# Interface mutations in a minibinder against MgrA

An arginine flanked by two others along one helical face marks this site on MgrA, an HTH-type transcriptional regulator from Pirellulaceae. More arginines and several nonpolar side chains lie on neighboring helices.

Target sequence: MEETDLIERMLRAIRRVILKTSQYSRSLARNSGLTLPQLLCLRAIRDLSQEQDEVTAAQVSSRVGLAAPTVSRILERMERGQLIERIRNSPDRRRVLIHLTETGKQKLDGIPTPLQEQFVNRLLSLQEDEVRGLVTSLEQVVELMEAADLDAEPVISAEYEPREDRSRLN

Starting 80-residue minibinder: MTPEKLRDLAENMEDFLIQFGLSPKLRELFVGGLVRALKGENPEEVFNETKAEAIRRYGFDNPALFEAFYAQFLDLVSRA

Co-folded model of the target and the binder:
């Protein structure tokens, strides 16, 4: 009854967040030529470079929350576009370091405040109790959606990969 | 369309799908659909076929994501 109405409002809110993210990604691509994952990786490289002397792909992967193979492919595309370069440090030939090029720095500086930062700025205008309430509620939603996925309803998970053939003998 | 532009548009679609956590196989499916549309097939028909395949083959059925994907799909086709 009233619970059904609240459930529908929750699902609609989630859909609106998805659609807003989609709109931002299109606008970013049209105005800057960057995809959102590329922007996130460029910013991670810049931020890590300010925090430490050496930046690796694994550290970028950890910072942006994307799988290492996915980040490796994004970095390759950005290197092709001359936004970054990969440099082997001479003492450790297995260690590949990542630097922004001057073009990459200029590209990143030319992008308007990202949607995430605009959202953060609006959050900072709220009282702490209000922000805490939003966080608590969103964490509960995340937990509920992950539990729903574990009940064999993969519709919530955006990534699905079937188990490989298990018909091998040892 | 040049091979470079086709590659750039396909990579754009893949990156868009990455932000939503799609598996490599699901990304390949939707990127393949985009390539078909870029080569002249009807975009709506191709996308509907791609959506049906995602549901049938991988059990992936999310109407809000399909709406977001279709909007991106049409945007990229319009750049061709």
């Amino acid at each position: 009854m009233e619970e059904t109405d609240l459930i529908e409002r929750m699902l609609r809110a989630i859909r609106r967040v998805i659609l807003k993210t989609s709109q931002y990604s299109r606008s970013l691509a049209r105005n800057s030529g960057l995809t959102l994952p590329q922007l996130l990786c460029l910013r991670a490289i810049r931020d890590l470079s300010q925090e430490q002397d050496e930046v690796t792909a694994a550290q970028v992967s950890s910072r942006v929350g994307l799988a290492a193979p996915t980040v490796s492919r994004i970095l390759e595309r950005m290197e092709r576009g001359q936004l970054i370069e990969r440099i082997r440090n001479s003492p450790d030939r297995r260690r590949v370091l990542i630097h922004l090029t001057e073009t990459g720095k200029q590209k990143l500086d030319g992008i308007p405040t990202p949607l995430q930062e605009q959202f953060v700025n609006r959050l900072l205008s709220l009282q702490e109790d209000e922000v805490r309430g939003l966080v608590t509620s969103l964490e509960q939603v995340v937990e509920l959606m992950e539990a729903a996925d574990l009940d064999a309803e993969p519709v919530i998970s955006a990534e699905y990969e079937p188990r490989e053939d298990r018909s091998r003998l040892n | 369309m040049t091979p470079e532009k086709l590659r750039d548009l396909a990579e754009n679609m893949e990156d868009f799908l990455i932000q939503f956590g799609l598996s490599p196989k699901l990304r390949e499916l939707f990127v393949g659909g985009l390539v078909r549309a870029l080569k002249g097939e009807n975009p709506e028909e191709v996308f509907n076929e791609t959506k049906a395949e995602a549901i049938r083959r991988y059990g992936f059925d999310n109407p809000a994501l399909f709406e977001a994907f279709y909007a991106q799909f049409l945007d990229l086709v319009s750049r061709a």

That central arginine, the target's Arg77, sat with Arg73 and Arg80 opposite the binder's first helix, while the binder's fourth helix faced the target's Arg15, Arg26 and Arg30. Each step mutated the incumbent, the best design up to that point, and was compared with it. Every structure, gain and loss described here was estimated by computation, not measured.

## The end of helix 1

In step 1, F20K with L26E underperformed the starting design by a wide margin in silico. The binder's Phe20 had rested against the target's Thr21, whereas Leu26 in helix 2 had no stable contact. No reliable pose emerged for the variant. Charging two nonpolar positions may have disturbed the interface or the binder's own fold.

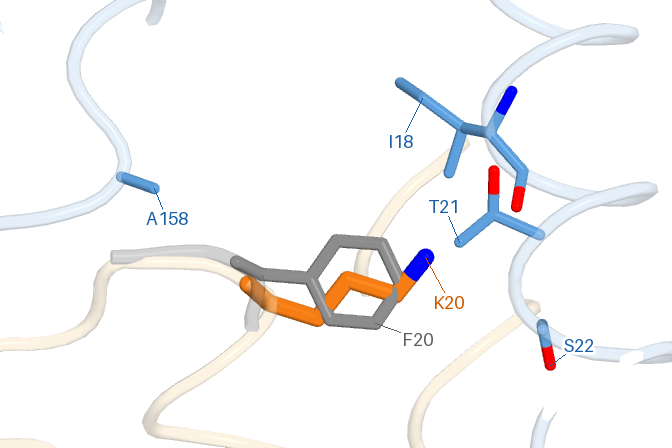
F20K laid onto the earlier pose near the target's Ile18, Thr21 and Ser22, with the old side chain gray, the new one orange and target residues blue. The close-ups each come from a single predicted structure, whose polar contacts are dashed; the description keeps to bonds found in a majority of the models.

Step 2 combined Q19N and F20V, and also underperformed heavily. The binder's Gln19 had hydrogen-bonded to the target's Ser25, next to the Phe20 contact. Both replacements were shorter and perhaps could not reach their partners, although the complex was too uncertain to show this.

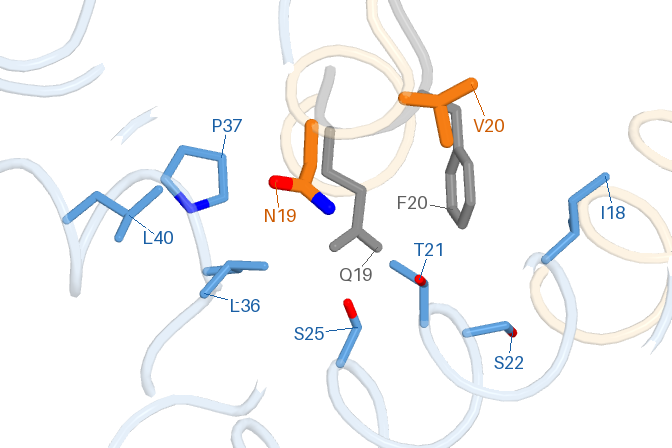
Q19N and F20V near the target's Thr21, Ser22 and Ser25.

## Helices 1 and 4 across the site

N12D and A64M, in step 3, outperformed the starting design in silico. In helix 1, Asn12 had only grazed the target's Ala29 and Thr35; Asp12 formed a salt bridge with Arg77, which the binder's Glu14 relinquished as the pose shifted. In helix 4, Ala64 had met only the target's Arg15, but the long, flexible Met64 spread across its Leu11, Ile14, Arg15 and Ile18. Charge pairing and nonpolar burial were both plausible contributors, and the variant became the incumbent.

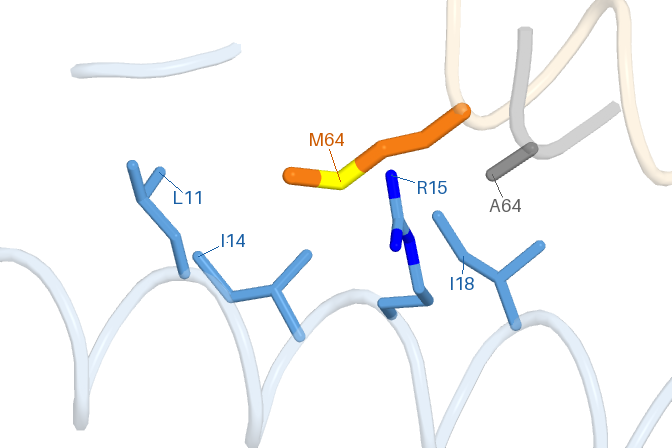
A64M with the target's Leu11, Ile14, Arg15 and Ile18.

Step 4 introduced E14L and L65V, which underperformed the new incumbent. The binder's Leu14 still lay against the target's Arg73 but could not form glutamate's salt bridge. In helix 4, the smaller Val65 scarcely reached the target's Ile18, which Leu65 had contacted. The pose moved, and the binder's Ile18 lost the target's Leu66.

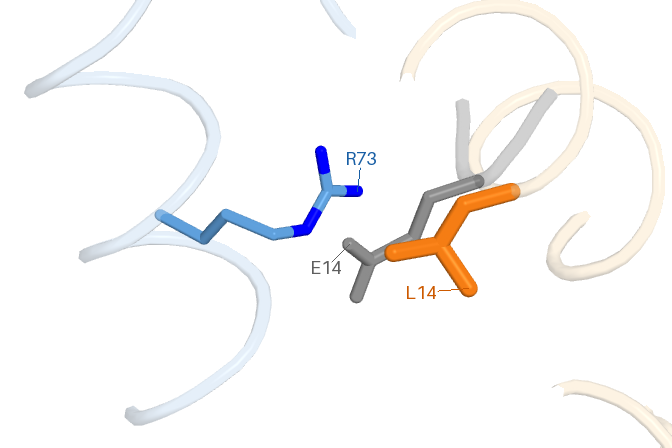
E14L beside the target's Arg73.

E11D with E67Q underperformed sharply in step 5. The binder's Asp11 kept the salt bridges to the target's Arg77 and Arg80, while Gln67 exchanged a salt bridge with the target's Arg15 for a hydrogen bond. The missing charge may have mattered, as may the shorter acid in a shifted pose.

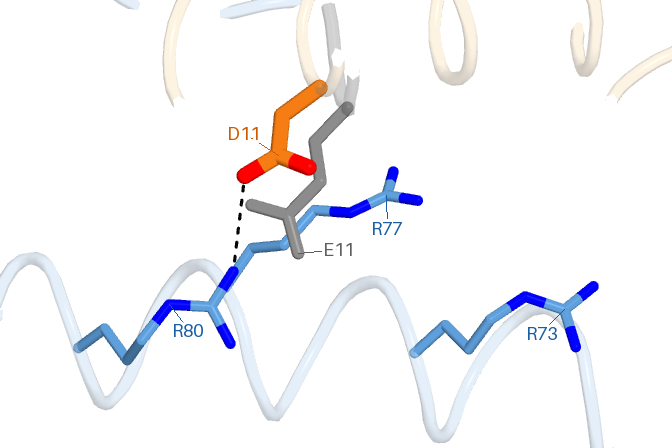
E11D with the target's Arg73, Arg77 and Arg80.

## Around the target's Arg73 and Arg77

The pair in step 6, R7I and D15Y, greatly underperformed and yielded no dependable pose. Replacing the binder's Arg7 removed a like charge near the target's Arg80, which might have been expected to help. However, the binder's Asp15 had hydrogen-bonded to the target's Thr35, contacted Pro37 and paired with Arg73 and Arg77. A bulky, neutral tyrosine was unlikely to reproduce that network.

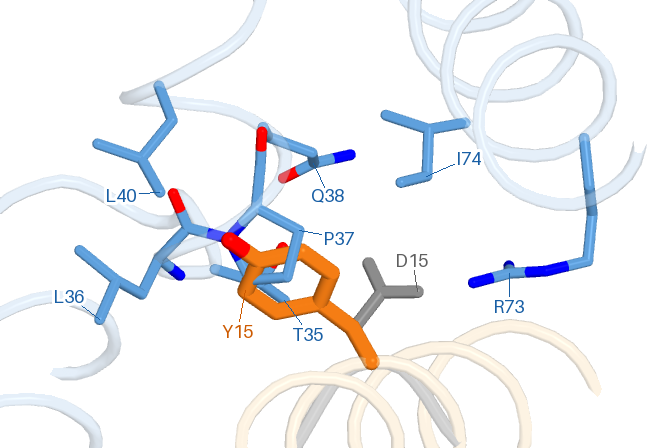
D15Y laid onto the earlier pose near the target's Thr35, Pro37 and Arg73.

In step 7, E14K and F60L underperformed the incumbent. The binder's Lys14 remained against the target's Arg73 without a salt bridge, and loop position 60 had no lasting target contact in either form. As in step 4, the pose moved and the binder's Ile18 left the target's Leu66. Both results were consistent with a preference for an acid at position 14.

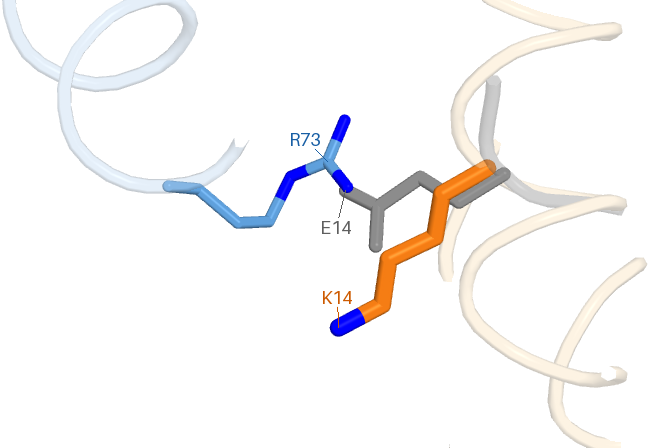
E14K beside the target's Arg73.

## The central contacts and their flanks

Step 8 paired F20H with N62E and underperformed in silico. The binder's His20 hydrogen-bonded to the target's Ser22 instead of resting on Thr21, and the binder's Phe16 slipped off the target's Ser25. Loop position 62 made no steady contact before or after. The polar bond apparently did not compensate for the packing lost.

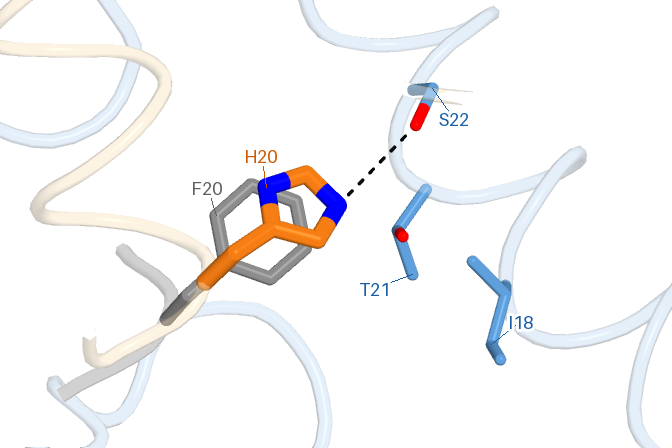
F20H with the target's Ile18, Thr21 and Ser22.

Severe underperformance followed D15S and M64I in step 9, with no trustworthy pose. Serine removed the charge from the binder's Asp15 network, and branched isoleucine lacked methionine's reach toward the target's Leu11 and Ile14. Either change could have been responsible.

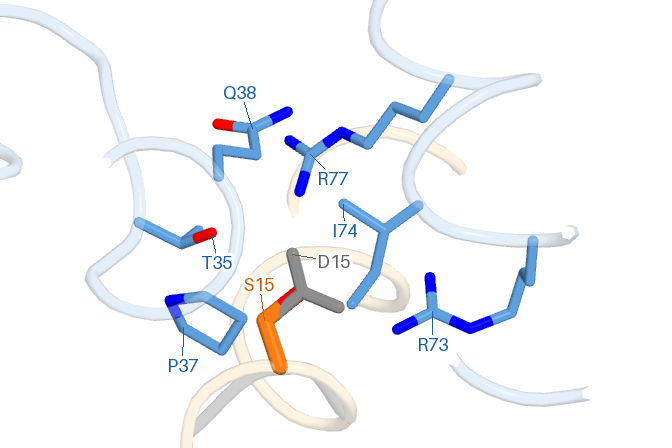
D15S laid onto the earlier pose near the target's Thr35, Arg73 and Arg77.

R27N and A68G, in step 10, underperformed by a large margin. The binder's Arg27 had merely brushed the target's Thr70, and Ala68 its Ile18 and Ser22; neither replacement kept a stable contact. In the shifted pose, the binder's Met64 lost the target's Arg15 and Leu65 lost the target's Ile18. Glycine may have loosened helix 4, since the slight direct contacts explained little.

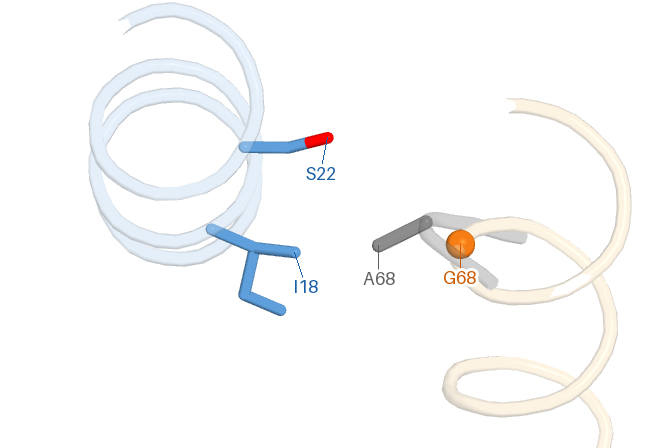
A68G near the target's Ile18 and Ser22.

## Helix 4 and the opposing arginines

In step 11, F47Y with Q72D outperformed the incumbent in silico. Position 47, in helix 3, had no steady target contact with either ring. The binder's Gln72 had hardly met the target's Arg26, whereas Asp72 lay against it, formed a salt bridge and hydrogen-bonded to Ser22. The binder's Phe16 exchanged the target's Ser22 for Arg26 and Ala29, and Phe20 gained the target's Ile18 as Leu65 lost it. The new acid was the likelier cause, though it was not isolated, and both mutations were carried forward.

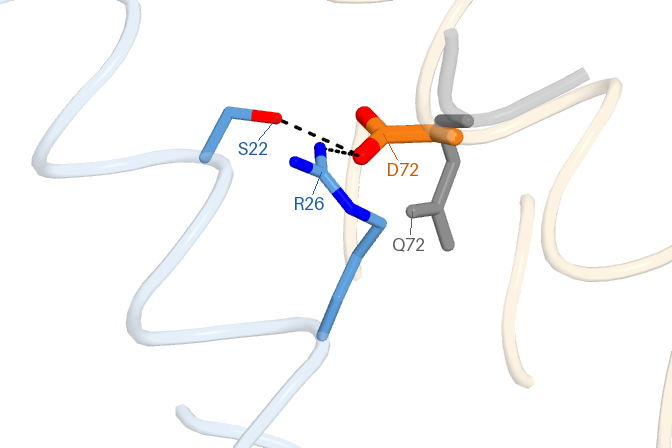
Q72D with the target's Ser22 and Arg26.

Against this incumbent, E11D and F69I strongly underperformed in step 12. The binder's Asp11 retained its salt bridges and added a backbone hydrogen bond with the target's Arg77. Position 69 had no stable target contact, yet the binder's Phe20 lost the target's Ile18 and Thr21, and Asp72 no longer packed against Arg26. Phe69 may have supported these residues from within the binder.

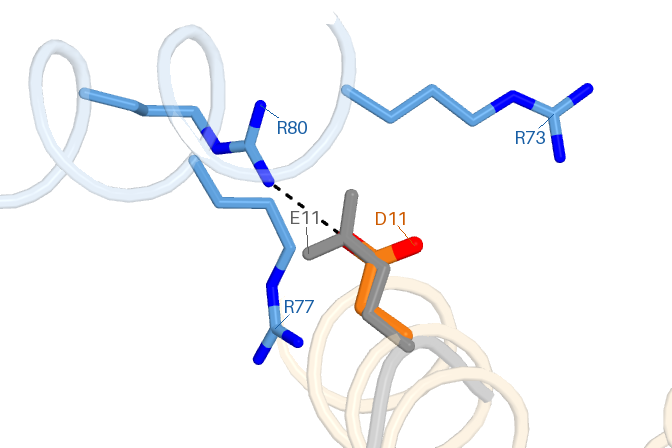
E11D with the target's Arg73, Arg77 and Arg80.

Step 13, M64A with A68V, also underperformed substantially. The binder's Ala64 gave up methionine's nonpolar contacts and only skimmed the target's Arg15. Val68 pressed on the target's Ile18 and Ser22 more closely than alanine had, but the pose shifted and the binder's Phe16 lost Arg26. Added bulk at position 68 did not appear to replace the methionine.

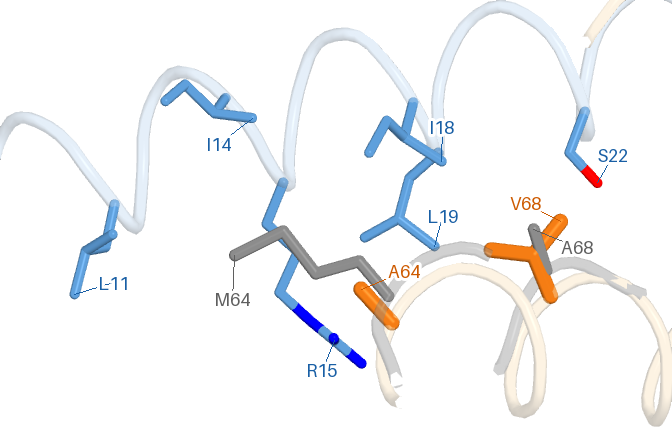
A68V and M64A with the target's Leu11, Ile14, Arg15, Ile18 and Ser22.

D72E and D75E underperformed in step 14, despite conserving charge. The binder's Glu72 kept the salt bridge to the target's Arg26 but not the hydrogen bond to Ser22, and Glu75 lost the salt bridge to Arg30. The binder's Phe16 moved from the target's Ser25, Arg26 and Ala29 to Ser22. The longer acids seemed to fit the spacing less well.

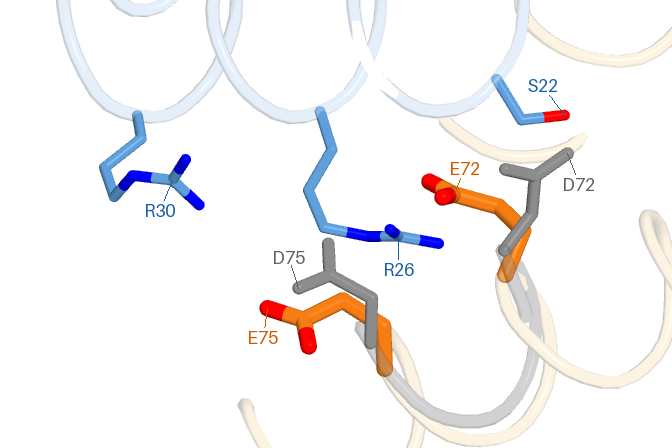
D72E and D75E with the target's Ser22, Arg26 and Arg30.

## The nonpolar contacts

In step 15, F16Y and I18D underperformed the incumbent by far. The binder's Tyr16 left the target's Ser25, Arg26 and Ala29 to hydrogen-bond with Ser22. The binder's Asp18 paired with the target's Arg73 but surrendered isoleucine's contacts with Pro37 and Leu66. The binder's Gln19 and Phe20 also lost earlier partners as the pose moved, suggesting that the new polar bonds came at the expense of fit.

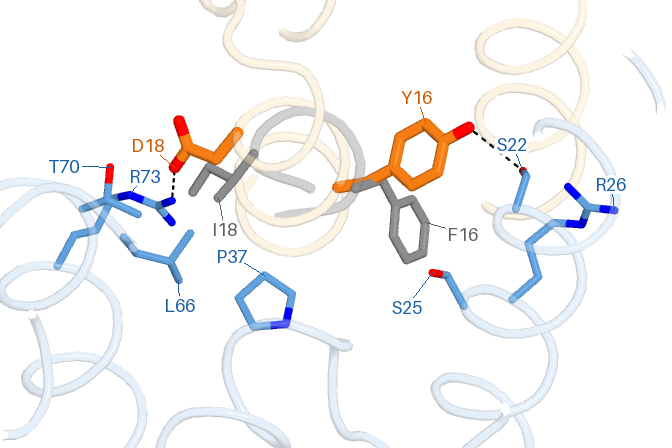
F16Y and I18D with the target's Ser22, Ser25, Arg26, Pro37, Leu66 and Arg73.

Step 16 combined E11D with M64A and underperformed in silico. The binder's Asp11 paired with the target's Arg73 and Arg80 rather than Arg77 and Arg80. Ala64 contacted the target's Arg15 and Ile18 but no longer Leu11 or Ile14. The deficit was smaller than in steps 5, 12 and 13, suggesting that E67Q, F69I and A68V contributed to those losses.

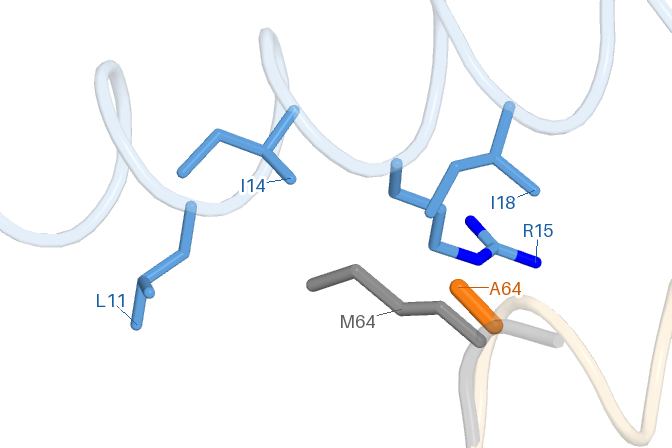
M64A with the target's Leu11, Ile14, Arg15 and Ile18.

## The interface as a whole

The best design came from step 11 and carried N12D, F47Y, A64M and Q72D. It far outperformed the starting design in silico, with a confidently predicted interface.

Final sequence: MTPEKLRDLAEDMEDFLIQFGLSPKLRELFVGGLVRALKGENPEEVYNETKAEAIRRYGFDNPMLFEAFYADFLDLVSRA

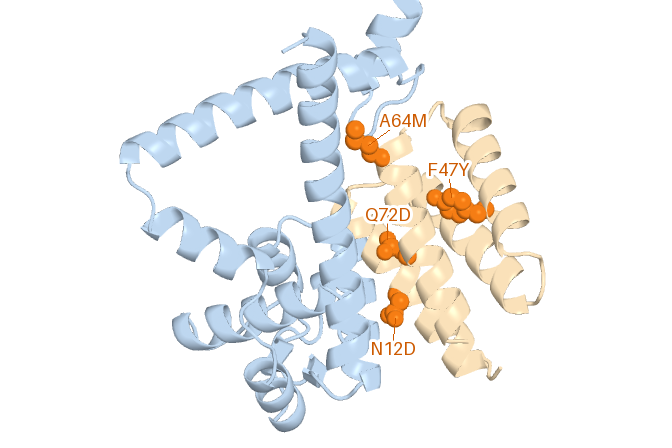
The final complex, with the target pale blue, the binder pale orange and side chains that differ from the start as orange spheres.

Although mutations were always paired, the predictions favored a consistent arrangement of acids opposite the target's arginines. The binder's Glu11, Asp12, Glu14 and Asp15 served Arg73, Arg77 and Arg80, and Glu67 served Arg15. Short aspartates at binder positions 72 and 75 suited Arg26 and Arg30.

Nonpolar packing completed the modelled fit: the binder's Met64 on the target's Leu11, Ile14 and Ile18; Phe16 on Ser25, Arg26 and Ala29; Phe20 around Thr21; and the binder's Ile18 on Pro37 and Leu66. The binder's Gln19 added a hydrogen bond to Ser25. The predictions disfavored variants that neutralized the acids or changed their length, made the nonpolar contacts polar or smaller, or altered the binder's Ala68 or Phe69 in helix 4.